Client: The target is a MarR family winged helix-turn-helix transcriptional regulator from Streptomyces.

Target sequence: MHYSHPDTELVQQPAGYWTWAAAHAILGNIHAALATVGLTQPQWWVLNQLADPDGTRTRRELTSLLHGYQNPGDRPIGEAVDILLALGFATETDSGTLGLTPAGRRHFERAGKVMDQLREQRHAGIPDEQYVQTLKVLQRFTHNTGGHAWHH

Starting binder sequence: GKPYTAESKLADEAILKHINEVERLLKSEGGNLSDDQIFSYLSKIVHYHFTYEKRGVEYSEEFKKRARDFLDMLIEKYPDIKENLEEVKKLF

Here is the predicted structure of the unmutated complex.
């Protein structure tokens, strides 16, 4: 691993640039990996919710739960649900409760292996302590600048 | 039925592009794509279907036959995902 500057010079580097660069690299990597299994990120979020042991959800509940993670211009969560239904990965009952089909669960598990490997690669050389410390720094930057981050 | 419009033609062409690409790859890649690769193309096809359906677009009868024939070919070649392919076929 080669860093851009020695530690004494890194303290003067602009956090805004490096956070922007890291975010774009991470999101691009995630989107590319999901594409290899035929999924978009919103579809992956829906599959994760439906795969939970309490994984039957309505469209309204999923939209409410997941809307905070979306960027401006992202397509609606309802579209992700419609596509998963049309692909035979999900079902919707007469009462509007969503669930995974057996094919949907198998696809979720296959995609999960890809995503776990990606996470492992992304965390290479990063001890848990450093990861937690980095997230705390980013959250403090967000607070100090008057920003807000959705979380549940 | 709804009239066939310029937007109907764009819808037919957008979906046909992905159909043609799958057929081209099946001919050139030793006739084999993984199930995951097939789902990637199906996801794109379904996305365009819903994009144009919301606009009230009607497919031509020629295009519907083309899409159904393509999906029938995939069902024969990929029996393990037949149920998924049958669901997509219902859109056309």
């Amino acid at each position: 691993m080669h860093y851009s500057h020695p530690d004494t010079e890194l303290v003067q580097q602009p956090a805004g640039y490096w956070t922007w660069a890291a975010a774009h690299a991470i999101l691009g990597n995630i989107h590319a990996a999901l594409a290899t299994v035929g999924l978009t990120q919103p579809q992956w979020w829906v599959l994760n919710q439906l795969a939970d042991p309490d994984g039957t959800r309505t469209r309204r509940e999923l939209t409410s739960l997941l809307h905070g993670y979306q960027n401006p211009g992202d397509r609606p969560i309802g579209e992700a649900v419609d596509i998963l239904l049309a692909l035979g990965f999900a079902t919707e009952t007469d009462s509007g409760t969503l669930g995974l089909t057996p094919a949907g669960r198998r696809h979720f598990e296959r995609a999960g292996k890809v995503m776990d490997q990606l996470r492992e690669q992304r965390h290479a050389g990063i001890p848990d302590e450093q990861y937690v410390q980095t997230l705390k720094v980013l959250q403090r930057f967000t607070h100090n600048t008057g920003g807000h981050a959705w979380h549940h | 039925g709804k009239p066939y419009t310029a937007e109907s033609k764009l819808a037919d062409e957008a979906i046909l592009k992905h159909i043609n690409e799958v057929e081209r790859l099946l001919k050139s890649e030793g006739g084999n794509l993984s199930d995951d690769q097939i789902f990637s193309y199906l996801s794109k096809i379904v996305h365009y279907h819903f994009t144009y359906e919301k606009r009230g677009v009607e497919y031509s009868e020629e295009f519907k036959k083309r899409a159904r024939d393509f999906l029938d070919m995939l069902i024969e070649k990929y029996p393990d995902i037949k149920e998924n392919l049958e669901e997509v076929k219902k859109l056309f």

Consultant: The structures are predictions, and each verdict on binding is computed from them rather than measured.

Client: The first trial is E87K+V88K. In the binder's fourth helix, Glu87 grazes the target's Ala86 and Gly88, while Val88 rests on the target's Leu87.

Consultant: Predicted binding is greatly reduced, and the variant has no reliable placement on the target. A charged lysine probably suits the leucine surface poorly, but the charge reversal at binder position 87 may also contribute.

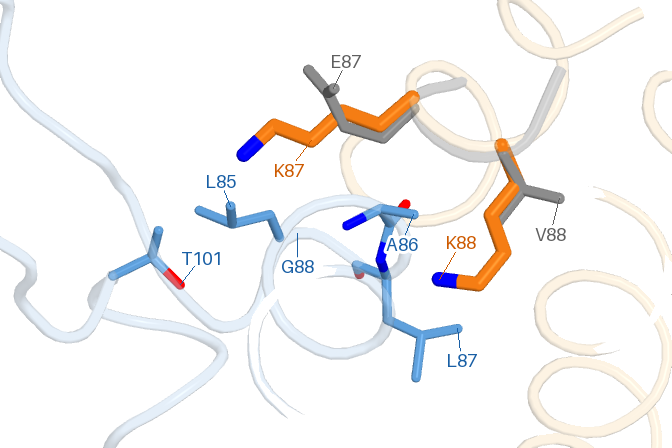
E87K+V88K overlaid on the starting pose near target Ala86, Leu87 and Gly88, with old side chains gray, new ones orange and target residues blue. Dashes in these pictures mark polar contacts in a single prediction; the text counts only contacts that most of the models share.

Client: What about V46W? Val46, in the binder's second helix, sits against the target's Ile83.

Consultant: It ranks far worse than the start, with no dependable model of the complex. Both side chains are hydrophobic, so the likely problem is fitting a large, rigid ring into the space valine occupies.

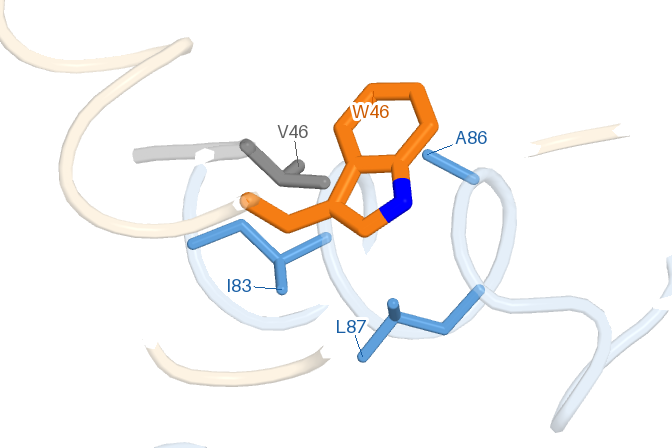
V46W beside target Ile83, Ala86 and Leu87.

Client: N84I changes a fourth-helix asparagine that hydrogen bonds to the backbone of the target's Leu87.

Consultant: Predicted affinity falls sharply, and the binder's position becomes uncertain. An isoleucine side chain cannot form that hydrogen bond, which suggests the polar link helps hold this helix against the target.

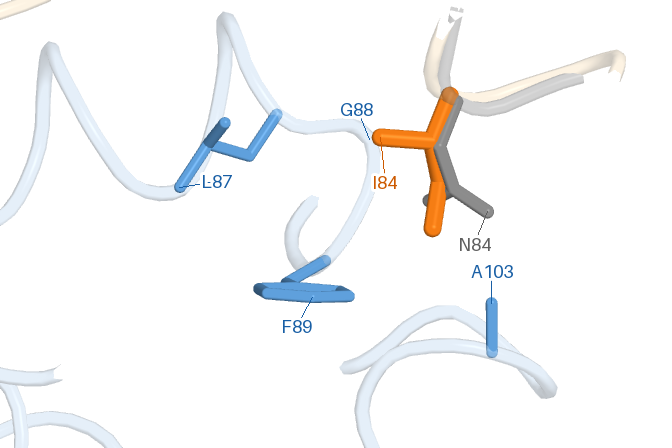
N84I overlaid on the starting pose near target Leu87, Gly88 and Phe89.

Client: And F39N? The binder's Phe39, in the second helix, nestles against the target's Phe89 and His107.

Consultant: This is computed to be highly unfavorable, and no convincing bound arrangement emerges. A small, polar asparagine probably cannot replace the broad nonpolar face that meets those two rings.

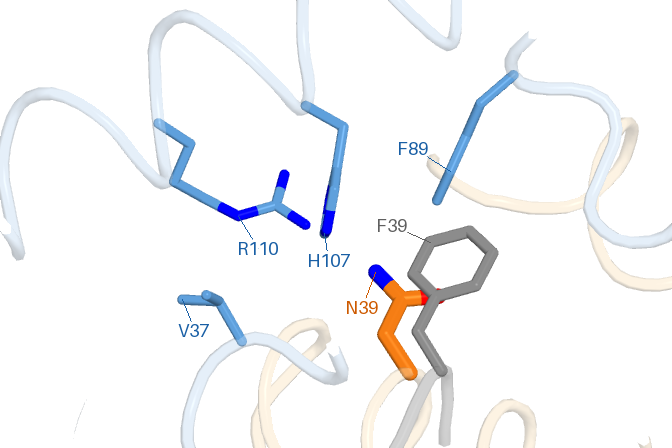
F39N with target Val37, Phe89, His107 and Arg110.

Client: S40Y replaces the binder's Ser40, which hydrogen bonds to the backbone of the target's Ala35.

Consultant: Predicted binding is essentially unchanged, so the start remains the baseline. Tyrosine lies against the target's Ala35 and Gly38. The added packing may offset the missing hydrogen bond, or neither may matter much.

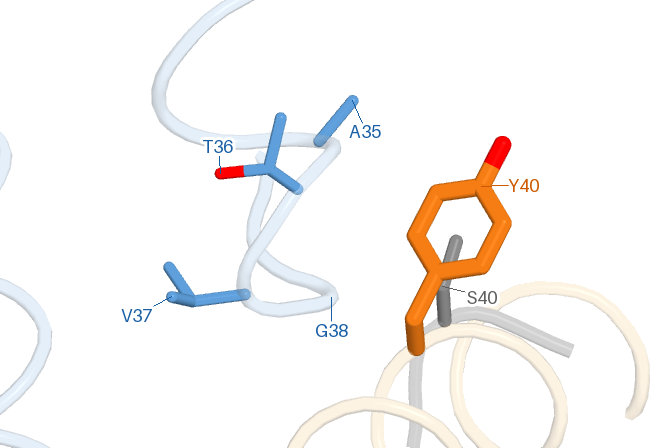
S40Y alongside target Ala35 through Gly38.

Client: How does F39H fare, with histidine replacing the phenylalanine that meets the target's Phe89 and His107?

Consultant: It is predicted to impair binding severely, leaving no trustworthy contacts to inspect. An aromatic ring alone seems insufficient, perhaps because histidine is smaller and more polar than phenylalanine.

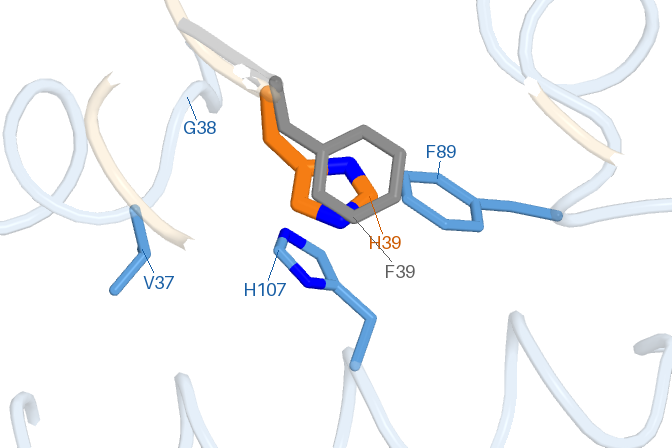
F39H overlaid on the starting pose near target Phe89 and His107.

Client: D36N alters the binder's Asp36, which touches the target's Val37 and Arg110 and forms a salt bridge with that arginine.

Consultant: Predicted binding is improved, and D36N enters the baseline. Asn36 contacts the target's Thr36 and Val37, without the salt bridge. The binder's Ser43 gains a hydrogen bond to the target's Gln43, while the binder's Ser40 loses its backbone bond. A neutral amide may let the second helix settle more comfortably, so a modelled salt bridge is not always worth keeping.

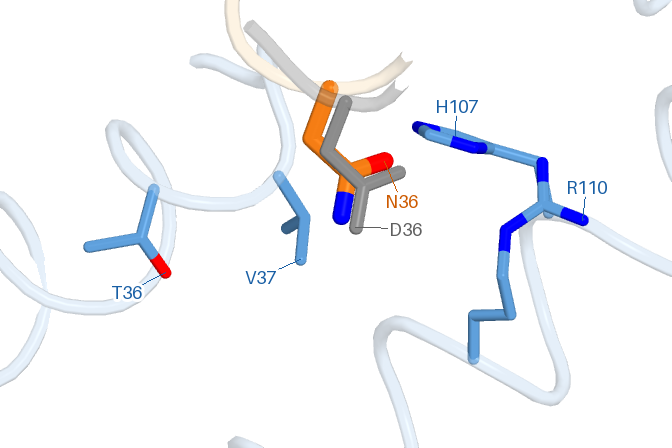
D36N with target Thr36, Val37 and Arg110.

Client: Then S43E, at the binder serine that now hydrogen bonds to the target's Gln43?

Consultant: Predicted affinity rises, making D36N+S43E the baseline. Glutamate keeps the hydrogen bond and also lies against the target's Gly38, Gln43 and Leu87, while the binder's Val46 reaches that leucine too. The longer side chain plausibly fills space that serine leaves empty while still offering a polar tip.

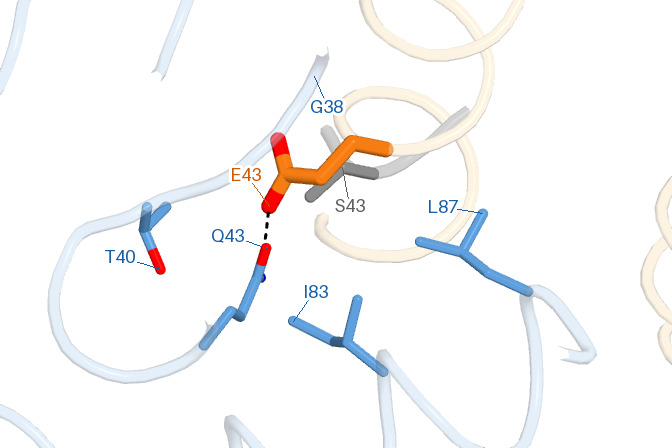
S43E among target Gly38, Gln43 and Leu87.

Client: F50W changes the binder's Phe50, which lies across the target's Asp82, Ile83 and Ala86.

Consultant: It ranks worse than the baseline. Tryptophan contacts the target's Glu79 and Asp82, hydrogen bonding to the latter, but leaves Ile83 and Ala86. A backbone hydrogen bond between the binder's Val88 and the target's Ala86 also disappears. The new polar contact apparently does not repay those losses.

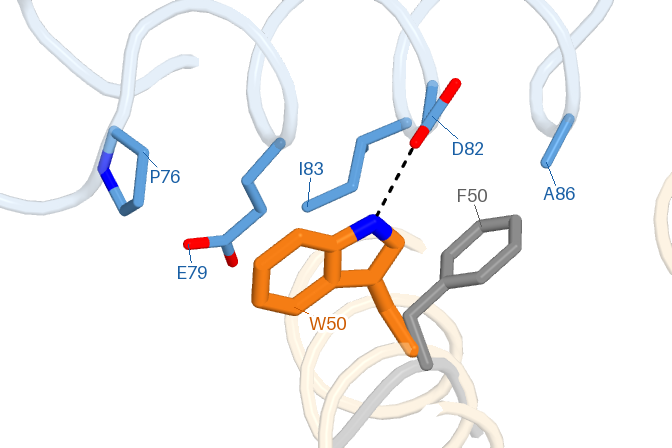
F50W with target Glu79, Asp82, Ile83 and Ala86.

Client: What does F39E do where the binder's phenylalanine meets the target's Phe89 and His107?

Consultant: Predicted affinity falls steeply, and the binder cannot be placed with confidence. Although the target's Arg110 is nearby, a carboxylate is probably costly to bury here and cannot reproduce the ring packing.

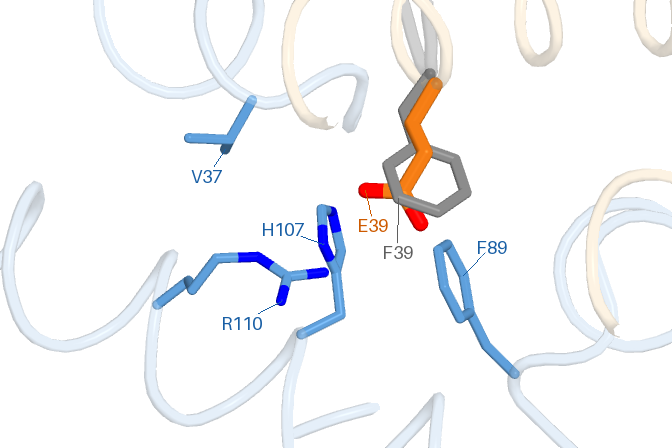
F39E overlaid on the baseline pose near target Phe89, His107 and Arg110.

Client: Next is V46M. In this baseline, the binder's Val46 touches the target's Ile83, Ala86 and Leu87.

Consultant: It ranks about the same, so valine stays. Methionine retains the target's Ile83 and Ala86, and the binder's Leu42 picks up Leu87. Meanwhile, binder Glu43 loses contact with target Gly38 and Leu87, and binder Leu91 with target Ala86. A flexible chain can presumably adapt where tryptophan cannot, though the rearrangement brings no net gain.

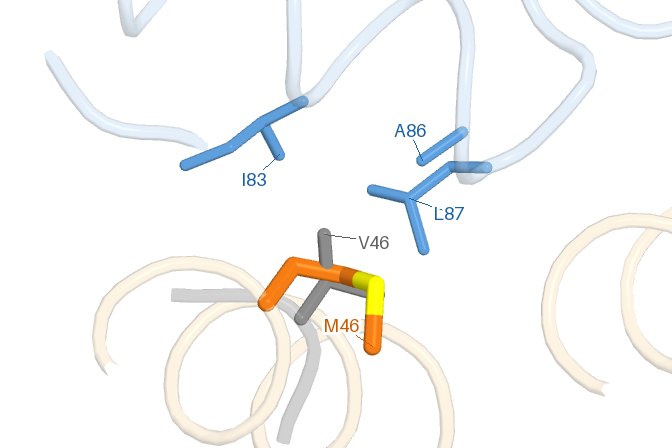
V46M beside target Ile83, Ala86 and Leu87.

Client: F39M+L42M changes both the ring against the target's Phe89 and His107 and a binder leucine that only brushes the target's Leu87.

Consultant: The pair is computed to be strongly unfavorable. Met39 touches the target's Leu87 and Phe89 but misses His107, and Met42 remains peripheral. Binder Asn36 also parts from target Val37, and binder Val46 from target Leu87. Losing the ring is the likelier cause, given the other substitutions there, but this trial does not separate the mutations.

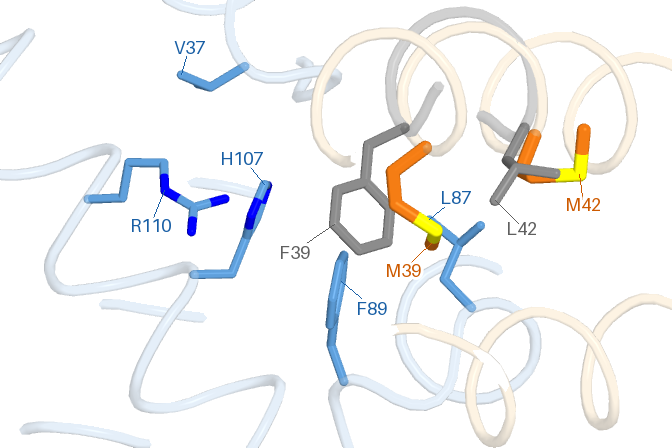
F39M+L42M near target Leu87, Phe89 and His107.

Client: E87G removes the side chain of the binder's Glu87, which now leans on the target's Gly88.

Consultant: Predicted binding is reduced. Glycine only skims the target's Ala86, and the neighboring binder Val88 loses its backbone hydrogen bond to that alanine. Besides giving up contact, glycine may loosen the fourth helix, since it favors helical structure poorly.

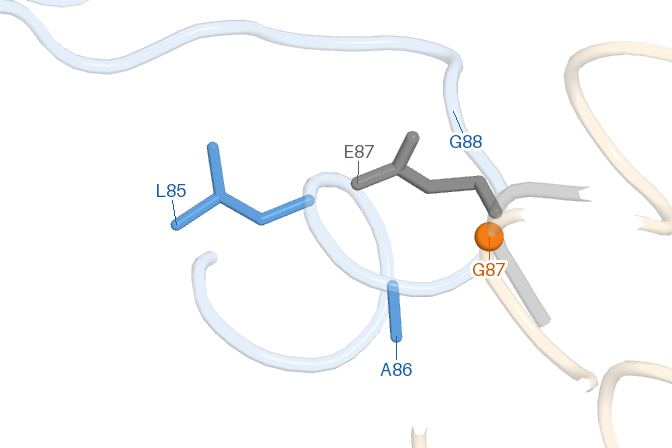
E87G near target Leu85, Ala86 and Gly88.

Client: Consider E43H+H47W. The binder's Glu43 touches the target's Gly38, Gln43 and Leu87, with a hydrogen bond to the glutamine, and the binder's His47 rests against the target's Arg75.

Consultant: This variant ranks far worse. His43 keeps the hydrogen bond but packs only against the target's Gly38, while Trp47 still meets Arg75. Binder Thr51 gains a hydrogen bond to that arginine, and binder Asn36 loses target Val37. Two bulkier residues might disturb the seating of the helix, but neither can be blamed individually.

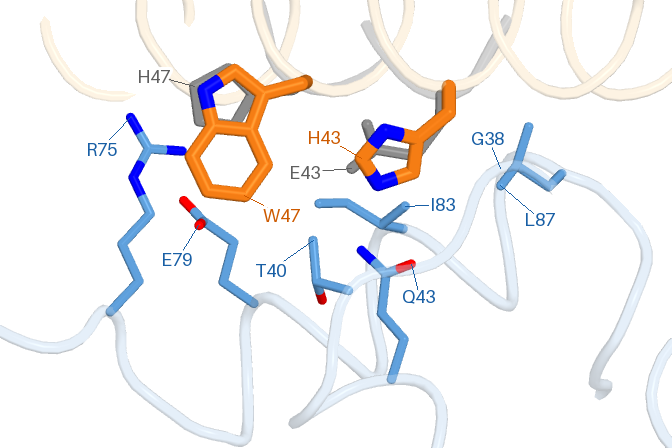
E43H+H47W with target Gly38, Gln43, Arg75 and Glu79.

Client: And F39L, putting leucine in place of the ring that contacts the target's Phe89 and His107?

Consultant: It is predicted to impair binding. Leucine keeps Phe89 but not His107. The binder's Asn84 gains contact with the target's Phe89, while the backbone bond from binder Val88 to target Ala86 is lost. The setback is milder than with the polar replacements, suggesting that hydrophobic bulk does part of the job and phenylalanine's flat ring does more.

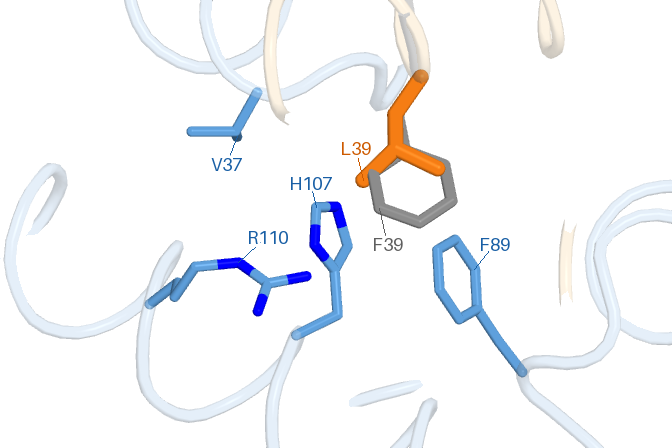
F39L with target Val37, Phe89 and His107.

Client: In S40T+V88F, the binder's Ser40 starts out scarcely touching the target's Ala35 and Gly38. Its Val88 rests on the target's Leu87 and shares a backbone hydrogen bond with Ala86.

Consultant: Predicted binding is sharply reduced. Thr40 hydrogen bonds to the backbone of the target's Ala35, and Phe88 keeps both of valine's interactions. However, binder Glu43 loses packing with target Gln43 and Leu87, and binder Val46 with target Ala86. The larger ring may prop the surfaces apart, although threonine could also shift the second helix.

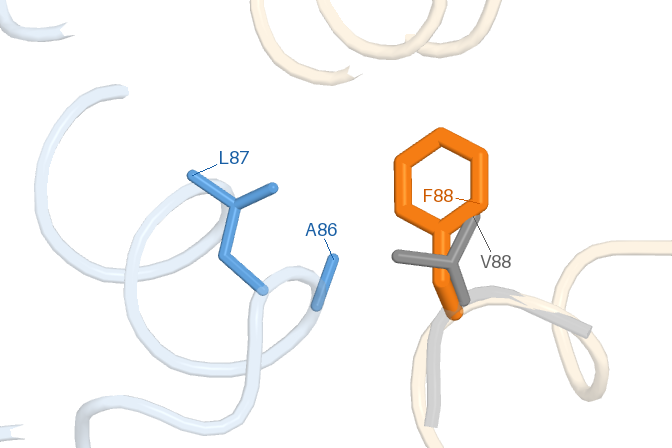
V88F beside target Ala86 and Leu87.

Client: What about S40G+V46A? That same serine has only glancing contacts, while the binder's Val46 meets the target's Ile83, Ala86 and Leu87.

Consultant: The pair is predicted to improve binding, and both mutations join the baseline. Gly40 just brushes the target's Gly38, Ala46 retains only Ile83, and binder Glu43 no longer packs against target Gly38. These contacts do not explain the gain. Smaller side chains might ease the fit of the helix, but the credit belongs to the pair.

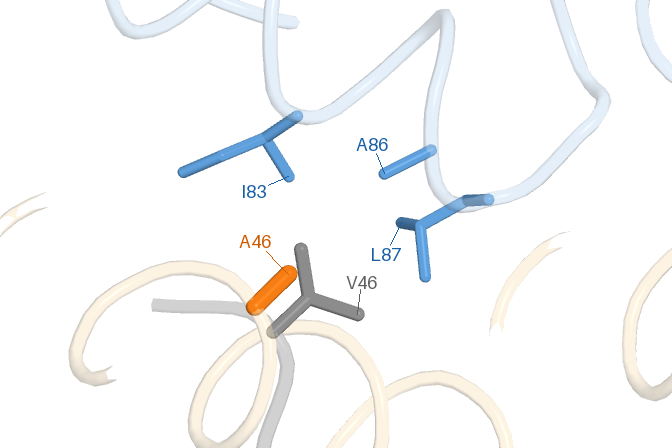
V46A beside target Ile83, Ala86 and Leu87.

Client: How does N36V+E87K compare? The binder's Asn36 now touches the target's Val37 and hydrogen bonds to Arg110, and the binder's Glu87 lies against the target's Gly88.

Consultant: Predicted affinity falls, so neither is kept. Val36 contacts the target's Val37 and Arg110 without the hydrogen bond, and Lys87 still meets Gly88. New polar links join binder Thr51, Lys54 and Asn84 to target Arg75, Glu79 and the Gly88 backbone, respectively. However, binder Glu43 loses a salt bridge to target Arg75, and binder Val88 its backbone bond to target Ala86. The losses may outweigh the additions, with each mutation's share unresolved.

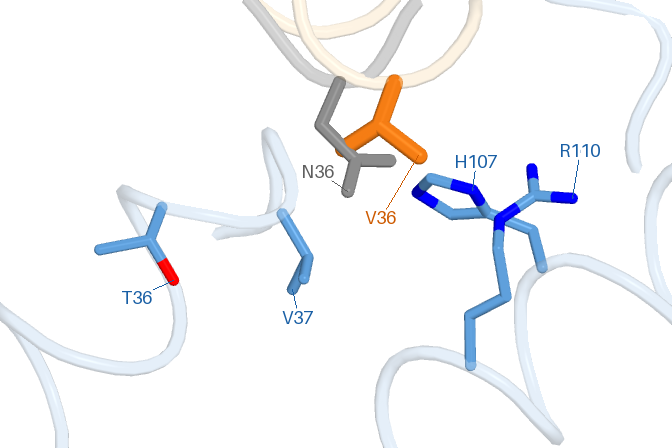
N36V with target Thr36, Val37 and Arg110.

Client: Which design ranks best overall?

Consultant: The one carrying D36N+S40G+S43E+V46A. It ranks far better than the start, and its interface is predicted with confidence.

Its sequence: GKPYTAESKLADEAILKHINEVERLLKSEGGNLSDNQIFGYLEKIAHYHFTYEKRGVEYSEEFKKRARDFLDMLIEKYPDIKENLEEVKKLF

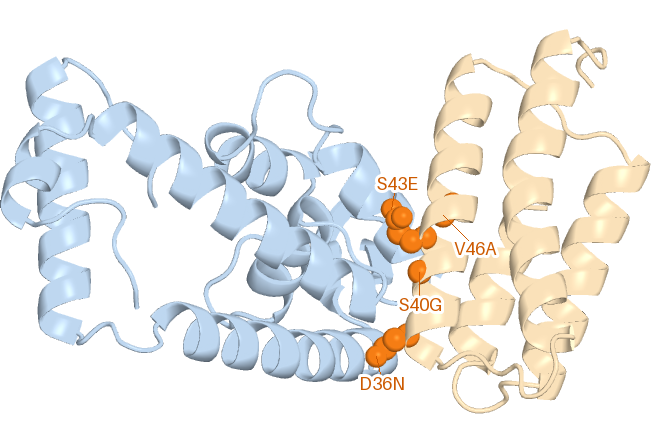
The whole final complex, with the target pale blue, the binder pale orange and side chains that differ from the start as orange spheres.

Client: So what does this target want from a binder?

Consultant: The predictions favor hydrophobic packing bordered by polar contacts, supplied by the binder's second and fourth helices. The clearest preference is phenylalanine at binder position 39, against the target's Phe89 and His107. Phenylalanine is also favored over tryptophan at 50, where it covers the target's Asp82, Ile83 and Ala86. Binder position 46 suits a small or flexible nonpolar residue facing the target's Ile83, with alanine ranking best in combination with glycine at 40.

For polar contacts, the models favor a neutral amide at binder position 36, near the target's Val37 and Arg110, and glutamate at 43, reaching the target's Gln43 and Arg75. The binder's His47 meets target Arg75 and Glu79, though no trial isolates its role. On the fourth helix, the favored arrangement keeps Asn84 bonded to the backbone of target Leu87, Glu87 against target Gly88, and Val88 resting on target Leu87 with its backbone bonded to target Ala86.

The predictions argue against replacing binder Phe39, and against tryptophan at 46 or 50, isoleucine at 84 and glycine at 87. Lysine at 87 or 88 and larger rings at 43, 47 or 88 also look unfavorable, although that evidence comes only from paired mutations.